Side-chain swaps in a nanobody against pyridoxamine 5'-phosphate oxidase

A lone aspartate stands among nonpolar side chains and a few basic ones on the strands that form this binding site. The target is pyridoxamine 5'-phosphate oxidase from Nitrososphaerota, and the binder is a nanobody. All structures and binding effects described here were computed, and none was measured.

Target sequence: MHKVRFLKKQKILHLATIDSKGMPHLVPVWYKYIGKKFYIGTNTKTSKAKNIAKNNKICFCVDAGVWSPIDGMMGTGRAKLIRDNYKVKKIAGQILLRYFKTLKGKSAKQLLDQTNCVIEITPLKVTSWHY

Starting nanobody, numbered sequentially rather than by an antibody scheme: QVQLQESGGGLVQPGGSLRLSCAASGFTFGSLIEYWVRQAPEKGLEWVSTIFVLSGITYYKDSVKGRFTVSRDNAKNTLYLQMNSLKPEDAAQYYCATMASYGGRLRTYRGQGTQVTVSS

A model of the two together, with the target as the first chain:
Amino acid sequence: MHKVRFLKKQKILHLATIDSKGMPHLVPVWYKYIGKKFYIGTNTKTSKAKNIAKNNKICFCVDAGVWSPIDGMMGTGRAKLIRDNYKVKKIAGQILLRYFKTLKGKSAKQLLDQTNCVIEITPLKVTSWHY
Amino acid sequence: QVQLQESGGGLVQPGGSLRLSCAASGFTFGSLIEYWVRQAPEKGLEWVSTIFVLSGITYYKDSVKGRFTVSRDNAKNTLYLQMNSLKPEDAAQYYCATMASYGGRLRTYRGQGTQVTVSS
């Protein structure tokens, strides 16, 4: 399995963050994999953003299929919040173009307007499977 | 389907020790995070401890730090909670939980629990 090709092809990343008590919180997210990092557009009011602001240690899983070949990847990482408005809108636009043909539509504009933060994930320990 | 089975609960005196085990059975492609929660009568579910499976990083509720140790045996796919210096307020039903990939999807699984009773 070509790991980079897999990460650039898949559409959903499951992100696990740790809340202020140490309890894990799991959420599916859209992402883009660029320069060995994951980028996720979000809002500072979300649980995942609040959790990362206090604890930057995260886990992730990207998996595909329930039939052979069954491919997947999971790992730990460090998260960093990007809040510079210009950078956020630029990166969020690049992410959304994986899911929309254009950013000119109503749905894409609403998601971009709601996005005021980007999570940048640096992977640390990674494991994968292929069956 | 993943199934979790807790064991090791029982009756102990204040100051005593117990080691809880959580054995995972069924097929998974791997586990990300495992954790312990507990529930005492007339109380909500309370988080106790978390472990990141791949890195071994751990987190503890403040009131159990220094007394409880979470660990896992990767070869046996078993999560442990060593509980020392037990207090009456630690009495609860203890549940293990895992965030694991099964059938191409990541899900949270929780066991049925094991009872810890601390006699006063």
């Amino acid at each position: 399995m070509h790991k980079v090709r897999f990460l650039k092809k898949q559409k959903i990343l499951h992100l696990a963050t740790i809340d202020s008590k140490g309890m894990p919180h799991l959420v599916p997210v859209w992402y883009k994999y660029i320069g060995k990092k994951f980028y996720i557009g979000t809002n500072t009011k979300t649980s995942k953003a609040k959790n990362i602001a206090k604890n930057n240690k995260i886990c992730f899983c990207v998996d595909a299929g329930v039939w052979s070949p069954i491919d997947g990847m999971m790992g730990t990482g460090r998260a960093k919040l990007i809040r510079d408005n210009y950078k956020v809108k630029k990166i969020a636009g690049q992410i959304l173009l994986r899911y929309f043909k254009t950013l000119k539509g109503k749905s894409a504009k609403q998601l971009l307007d709601q996005t005021n933060c980007v999570i940048e994930i640096t992977p640390l320990k990674v494991t994968s499977w292929h069956y | 389907q993943v199934q979790l089975q807790e064991s090791g609960g029982g009756l102990v005196q204040p100051g005593g020790s117990l080691r809880l085990s959580c054995a995972a059975s069924g097929f998974t492609f791997g586990s990300l995070i495992e954790y312990w929660v507990r529930q005492a009568p007339e109380k909500g579910l309370e988080w106790v401890s978390t472990i990141f499976v791949l890195s071994g990083i751990t987190y503890y509720k403040d009131s159990v730090k220094g007394r409880f140790t979470v660990s896992r045996d990767n070869a046996k796919n078993t999560l442990y909670l060593q509980m020392n210096s037990l207090k009456p307020e630690d009495a609860a039903q203890y549940y293990c939980a895992t965030m694991a990939s099964y059938g191409g999807r990541l899900r949270t699984y929780r066991g049925q629990g094991t009872q810890v009773t601390v006699s006063s």

In the starting model, the binder's CDR1 placed F29 against target I70, W129 and Y131, with L32 and I33 around target C59. CDR2 reached from target G22 to K125, while CDR3 covered target L26 and hydrogen-bonded to the aspartate, D63. This nanobody was the first lead, and each design was built on the current lead and compared with it.

The first design, I33W in CDR1, ranked far lower. Binder I33 had rested against target P24 and C59, and with tryptophan there the complex could not be modelled reliably. The large indole probably did not fit a space suited to a compact aliphatic side chain.

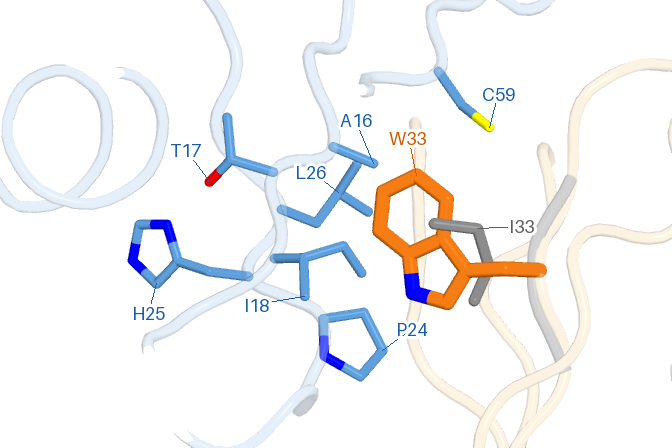
I33W laid onto the lead's pose near target A16, P24 and C59, with the old side chain gray, the new one orange and target residues blue. The close-ups each come from a single predicted structure, whose polar contacts are dashed; the text goes by what most predictions agree on, which may be fewer bonds.

Combining Y35D in CDR1, S55Y in CDR2 and G104Q in CDR3 was predicted to be severely damaging. Binder Y35 had lain against target M23 and P24, whereas S55 only grazed target T76 and K125, and G104 only grazed target D63 and G65. No dependable pose emerged. Trading an aromatic ring for a charge beside nonpolar residues may have been costly, but the three effects could not be separated.

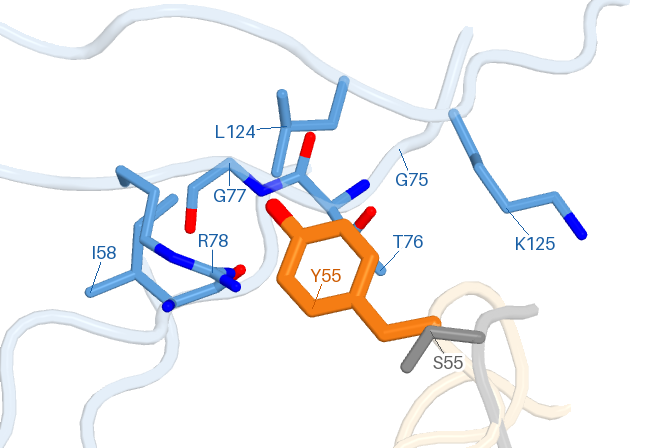
S55Y superimposed on the lead's pose beside target T76, R78 and K125.

A design carrying F52L in CDR2 with A100G and G103R in CDR3 ranked worse. The binder's F52 ring had spanned target I18, K57, I58 and C59. Binder A100 had no consistent partner, and G103 skimmed target G65 and V66. The variant's placement was uncertain, so contacts could not explain the result, although adding one glycine and removing another could have changed the shape of CDR3.

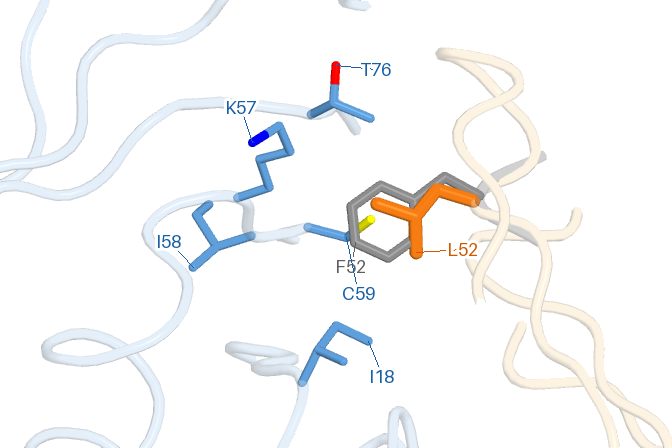
F52L with target I18, K57, I58 and C59.

The single CDR3 swap M99Y underperformed badly in silico. Binder M99 had fitted against target P24 and L26, and the tyrosine variant had no convincing binding geometry. Methionine can bend to follow a surface, which a broad, rigid ring may have been unable to do here.

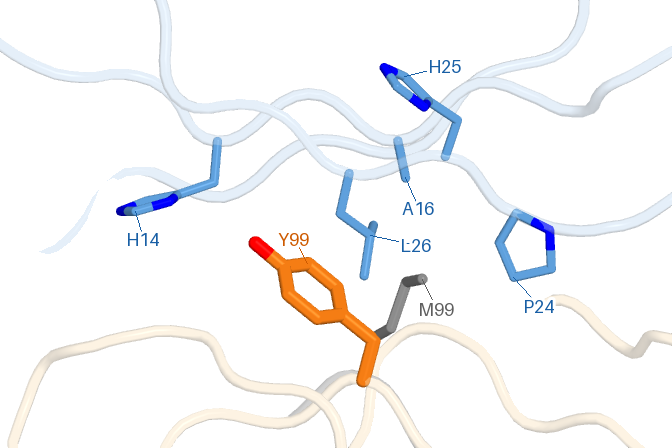
M99Y near target H14, P24, H25 and L26.

S55D, in CDR2, ranked far higher and became the current lead. Where serine had hardly reached target T76 and K125, aspartate settled against both, and the backbone of binder L106 gained a hydrogen bond to target D63. A negative charge plausibly suited the neighbourhood of target K125 and R78, although this model showed no salt bridge there.

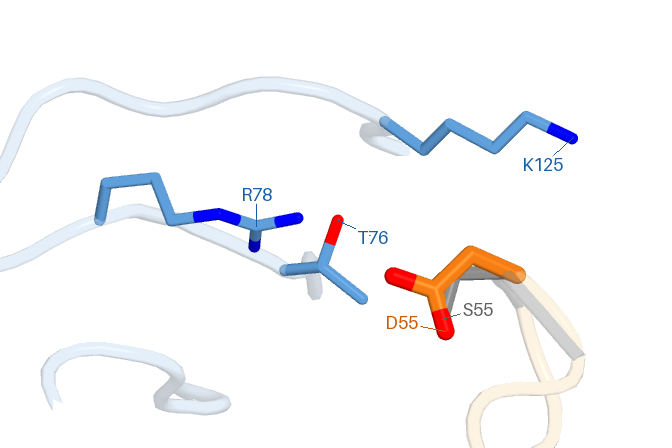
S55D beside target T76, R78 and K125.

The CDR3 pair L106F and T108V outperformed that lead in silico and was carried forward with S55D. Phenylalanine kept leucine's contacts with target H14, L26 and C61, along with the backbone hydrogen bond to target D63. Valine, like threonine, only brushed target L26. Elsewhere, binder L32 gained target G75, binder Y35 lost target M23, and binder R105 lost its backbone bond to target D63. The ring may have filled its largely nonpolar patch more fully, but neither swap was tested alone.

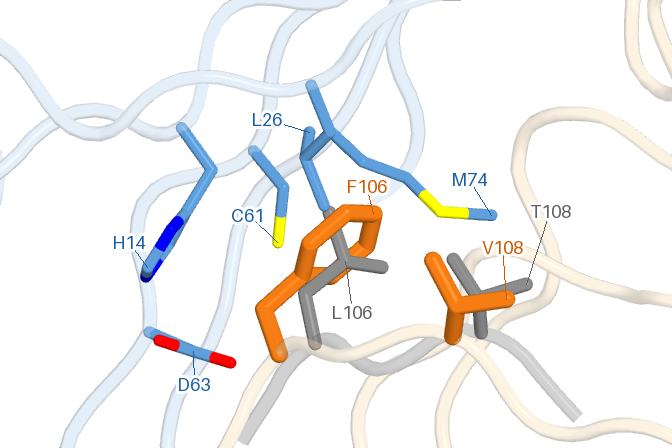
L106F and T108V with target H14, L26, C61 and D63.

With F27W and S31M in CDR1 and L54I in CDR2, the next design ranked lower. Binder W27 extended from target Y131 to I70 and W129, while M31 remained as marginal to target M74 as serine had been. Binder I54 kept target G75 and K125, lost T127 and added M74 and T76. New hydrogen bonds formed to target T76 and V66, but binder F29 lost target I70 and binder S101 lost target W129. The new tryptophan may have competed with its neighbours for surface they already covered, so added contacts were no guarantee of a better design.

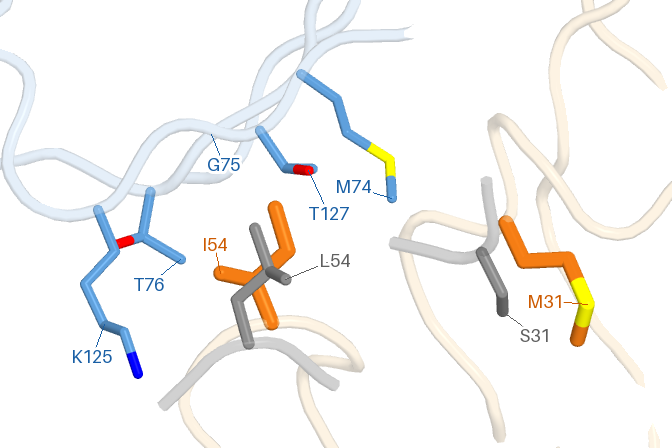
L54I and S31M near target M74, G75, T76 and K125.

Pairing F29W in CDR1 with L54T in CDR2 was predicted to be strongly damaging. Tryptophan met the same target residues as phenylalanine: I70, W129 and Y131. Threonine gave up leucine's packing against target G75, K125 and T127 for faint contact with T76 and K125, and binder F106 lost its backbone bond to target D63. The shorter, more polar side chain at binder position 54 was a plausible cause, though the bulkier ring could also have contributed.

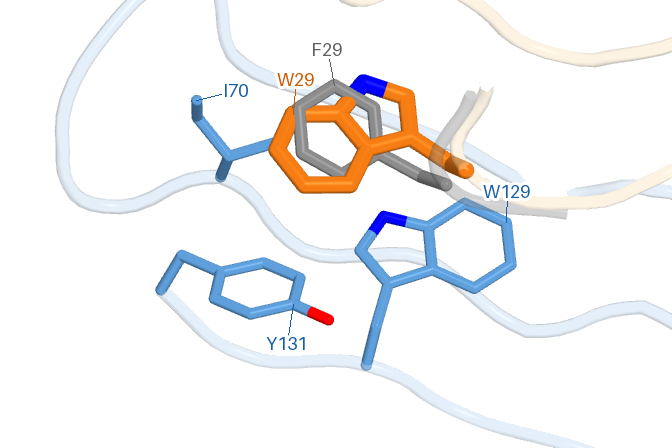
F29W against target I70, W129 and Y131.

T50L, in CDR2, ranked far worse than the current lead. Binder T50 had touched target P24 and hydrogen-bonded to the backbone of target G22. Leucine preserved only the P24 contact, and binder Y59 also lost touch with target G22. This suggested that the threonine hydroxyl mattered more than extra nonpolar bulk.

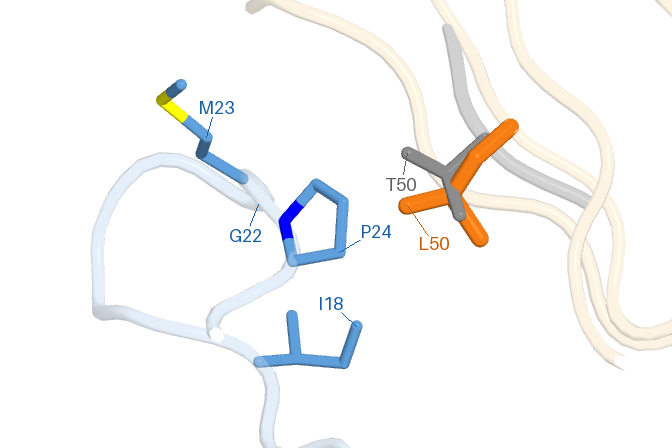
T50L beside target G22, M23 and P24.

Swapping in F27L in CDR1 and F52A in CDR2 gave a design that ranked much lower. The binder's F27 had leaned on target Y131, and its F52 on target I18, K57 and C59. Without these rings the nanobody could not be placed with confidence, perhaps because too much nonpolar surface had been removed at once.

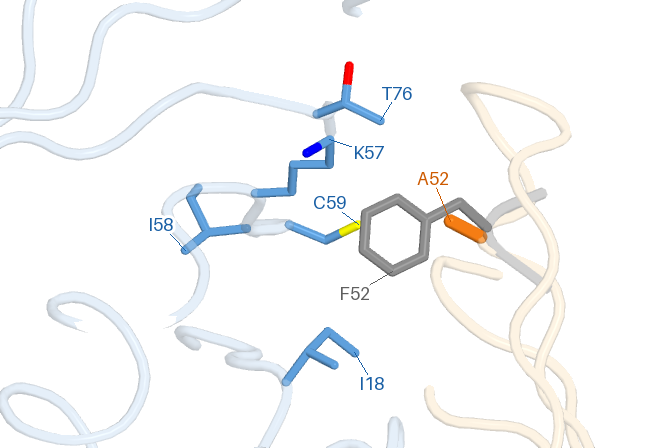
F52A overlaid on the lead's pose near target I18, K57 and C59.

T50I in CDR2 together with F106M in CDR3 underperformed by a wide margin in silico. Isoleucine, like leucine before it, kept target P24 but lacked the hydrogen bond to target G22. Methionine still met target H14, L26 and C61, but the backbone bond to D63 disappeared. Binder Y59 also lost target I18 and G22, and a new salt bridge from binder D55 to target K57 did not compensate. The result again fitted a need for the T50 hydroxyl, without isolating it.

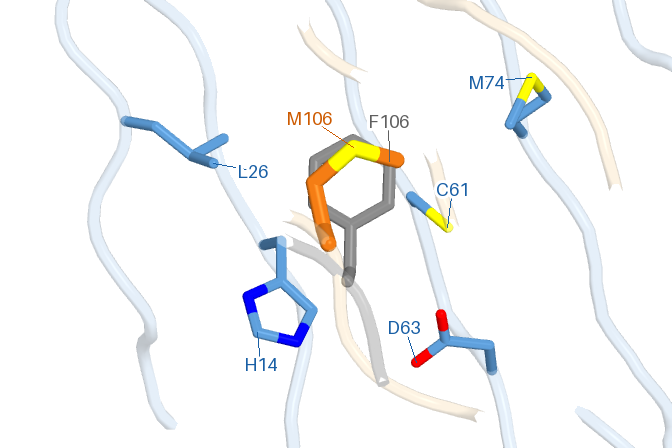
F106M with target H14, L26, C61 and D63.

The design with F29S in CDR1 plus M99P and S101L in CDR3 ranked far worse. In the lead, binder F29 covered target I70, W129 and Y131, binder M99 lay along target P24, H25 and L26, and binder S101 bonded to target D63 while touching W129. The variant gave no trustworthy pose. Losing a ring, constraining the backbone with proline and removing a hydroxyl could each have hurt.

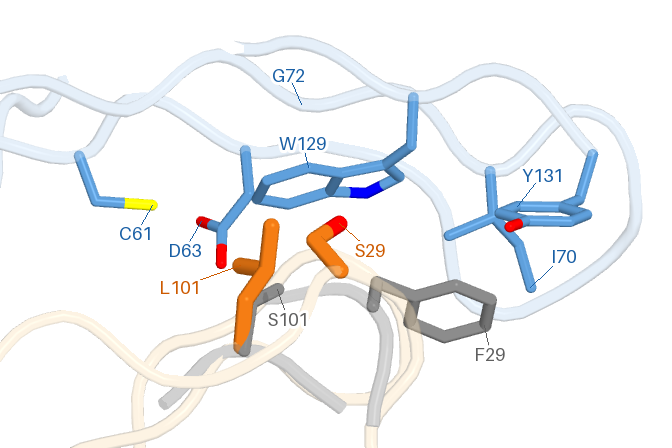
F29S and S101L laid onto the lead's pose by target D63, I70, W129 and Y131.

F52V in CDR2 with F106D in CDR3 was predicted to be highly damaging. No reliable complex was obtained, leaving only the old contacts as a guide. Valine offered less reach toward target I18, K57 and C59. Aspartate would have put a negative charge against target L26 and C61 and close to the like-charged D63, probably a poor replacement for a ring.

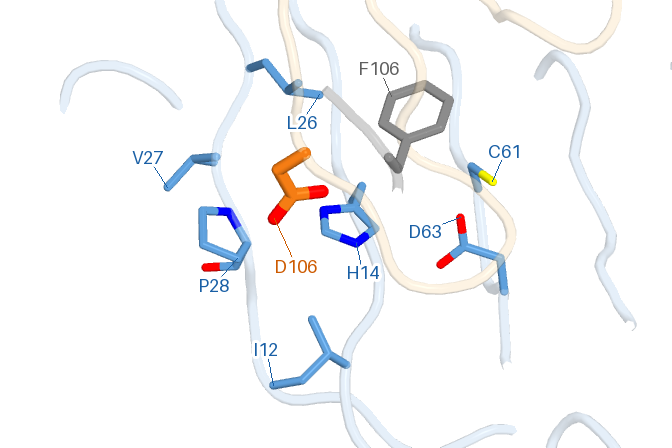
F106D superimposed on the lead's pose near target H14, L26, C61 and D63.

A design joining I33L in CDR1 to M99D and S101F in CDR3 ranked far lower, and its binding geometry was unresolved. The swaps altered the branching next to target P24 and C59, brought a charge to the stretch from target P24 to L26, and removed the hydroxyl that had bonded to target D63. Any of these might have been responsible.

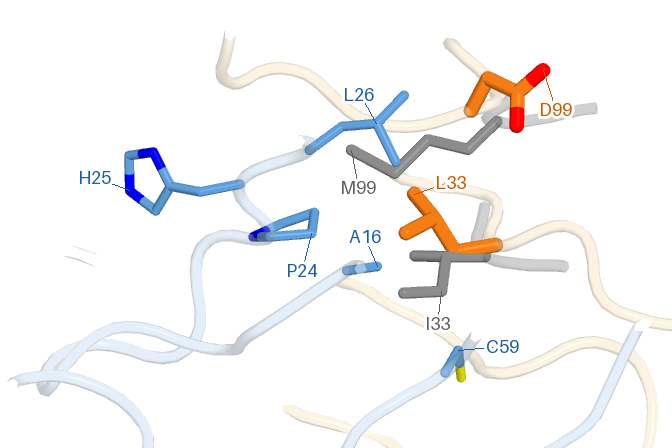
I33L and M99D overlaid on the lead's pose with target P24, H25, L26 and C59.

F52M and L54I in CDR2, combined with S101R in CDR3, ranked better and became the current lead. Arginine kept serine's contact with target W129, formed a salt bridge with target D63 and hydrogen-bonded to the backbone of target G65. Binder M52 retained only target K57, and binder I54 exchanged target T127 for T76. Binder D55 now formed a salt bridge with target K125, and binder V108 closed onto target L26. The charge pairs were a plausible source of the gain, but no swap could be credited alone, and L54I had also appeared in a lower-ranked design.

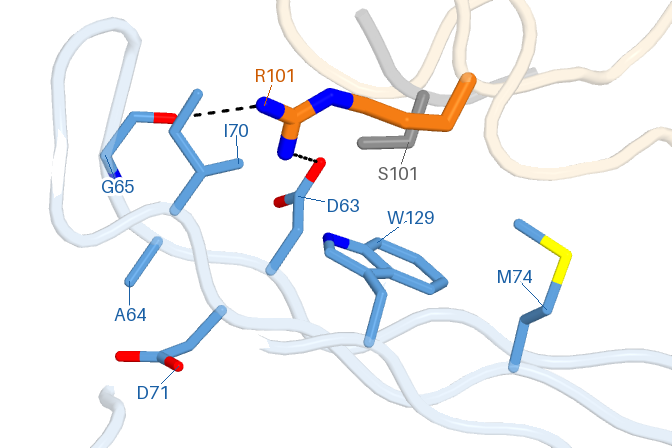
S101R beside target D63, G65 and W129.

This design was the best overall and ranked far higher than the start, with a confidently predicted interface. It carried F52M, L54I, S55D, S101R, L106F and T108V.

Final sequence: QVQLQESGGGLVQPGGSLRLSCAASGFTFGSLIEYWVRQAPEKGLEWVSTIMVIDGITYYKDSVKGRFTVSRDNAKNTLYLQMNSLKPEDAAQYYCATMARYGGRFRVYRGQGTQVTVSS

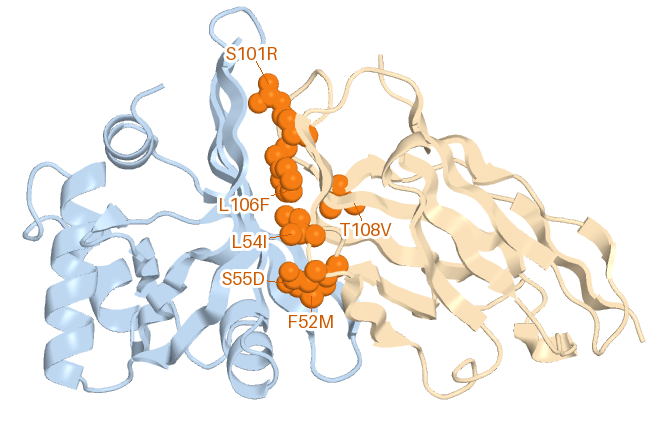
The whole final complex, with the target pale blue, the binder pale orange and the side chains that differ from the start as orange spheres.

For this target, the predictions favored a closely fitted nonpolar interface flanked by complementary charges. The packing came from binder F29 against target I70, W129 and Y131, binder L32 and a compact I33 around target C59, a flexible binder M99 along target P24 to L26, and a large hydrophobic residue such as binder F106 by target H14 and C61. Binder position 54 accepted leucine or isoleucine, and position 52 phenylalanine or methionine. Among polar features, the clearest support was for aspartate at binder position 55, near target K125, and threonine at position 50, bonded to target G22. Arginine at binder position 101, facing target D63, was favored as part of a combination.

The predictions argued most directly against tryptophan at binder position 33, tyrosine at 99 and an aliphatic replacement for T50. With less certainty, because the swaps came in groups, they also disfavored aspartate at binder positions 35, 99 and 106, smaller side chains such as serine at 29, alanine or valine at 52 and threonine at 54, and nonpolar residues at 101.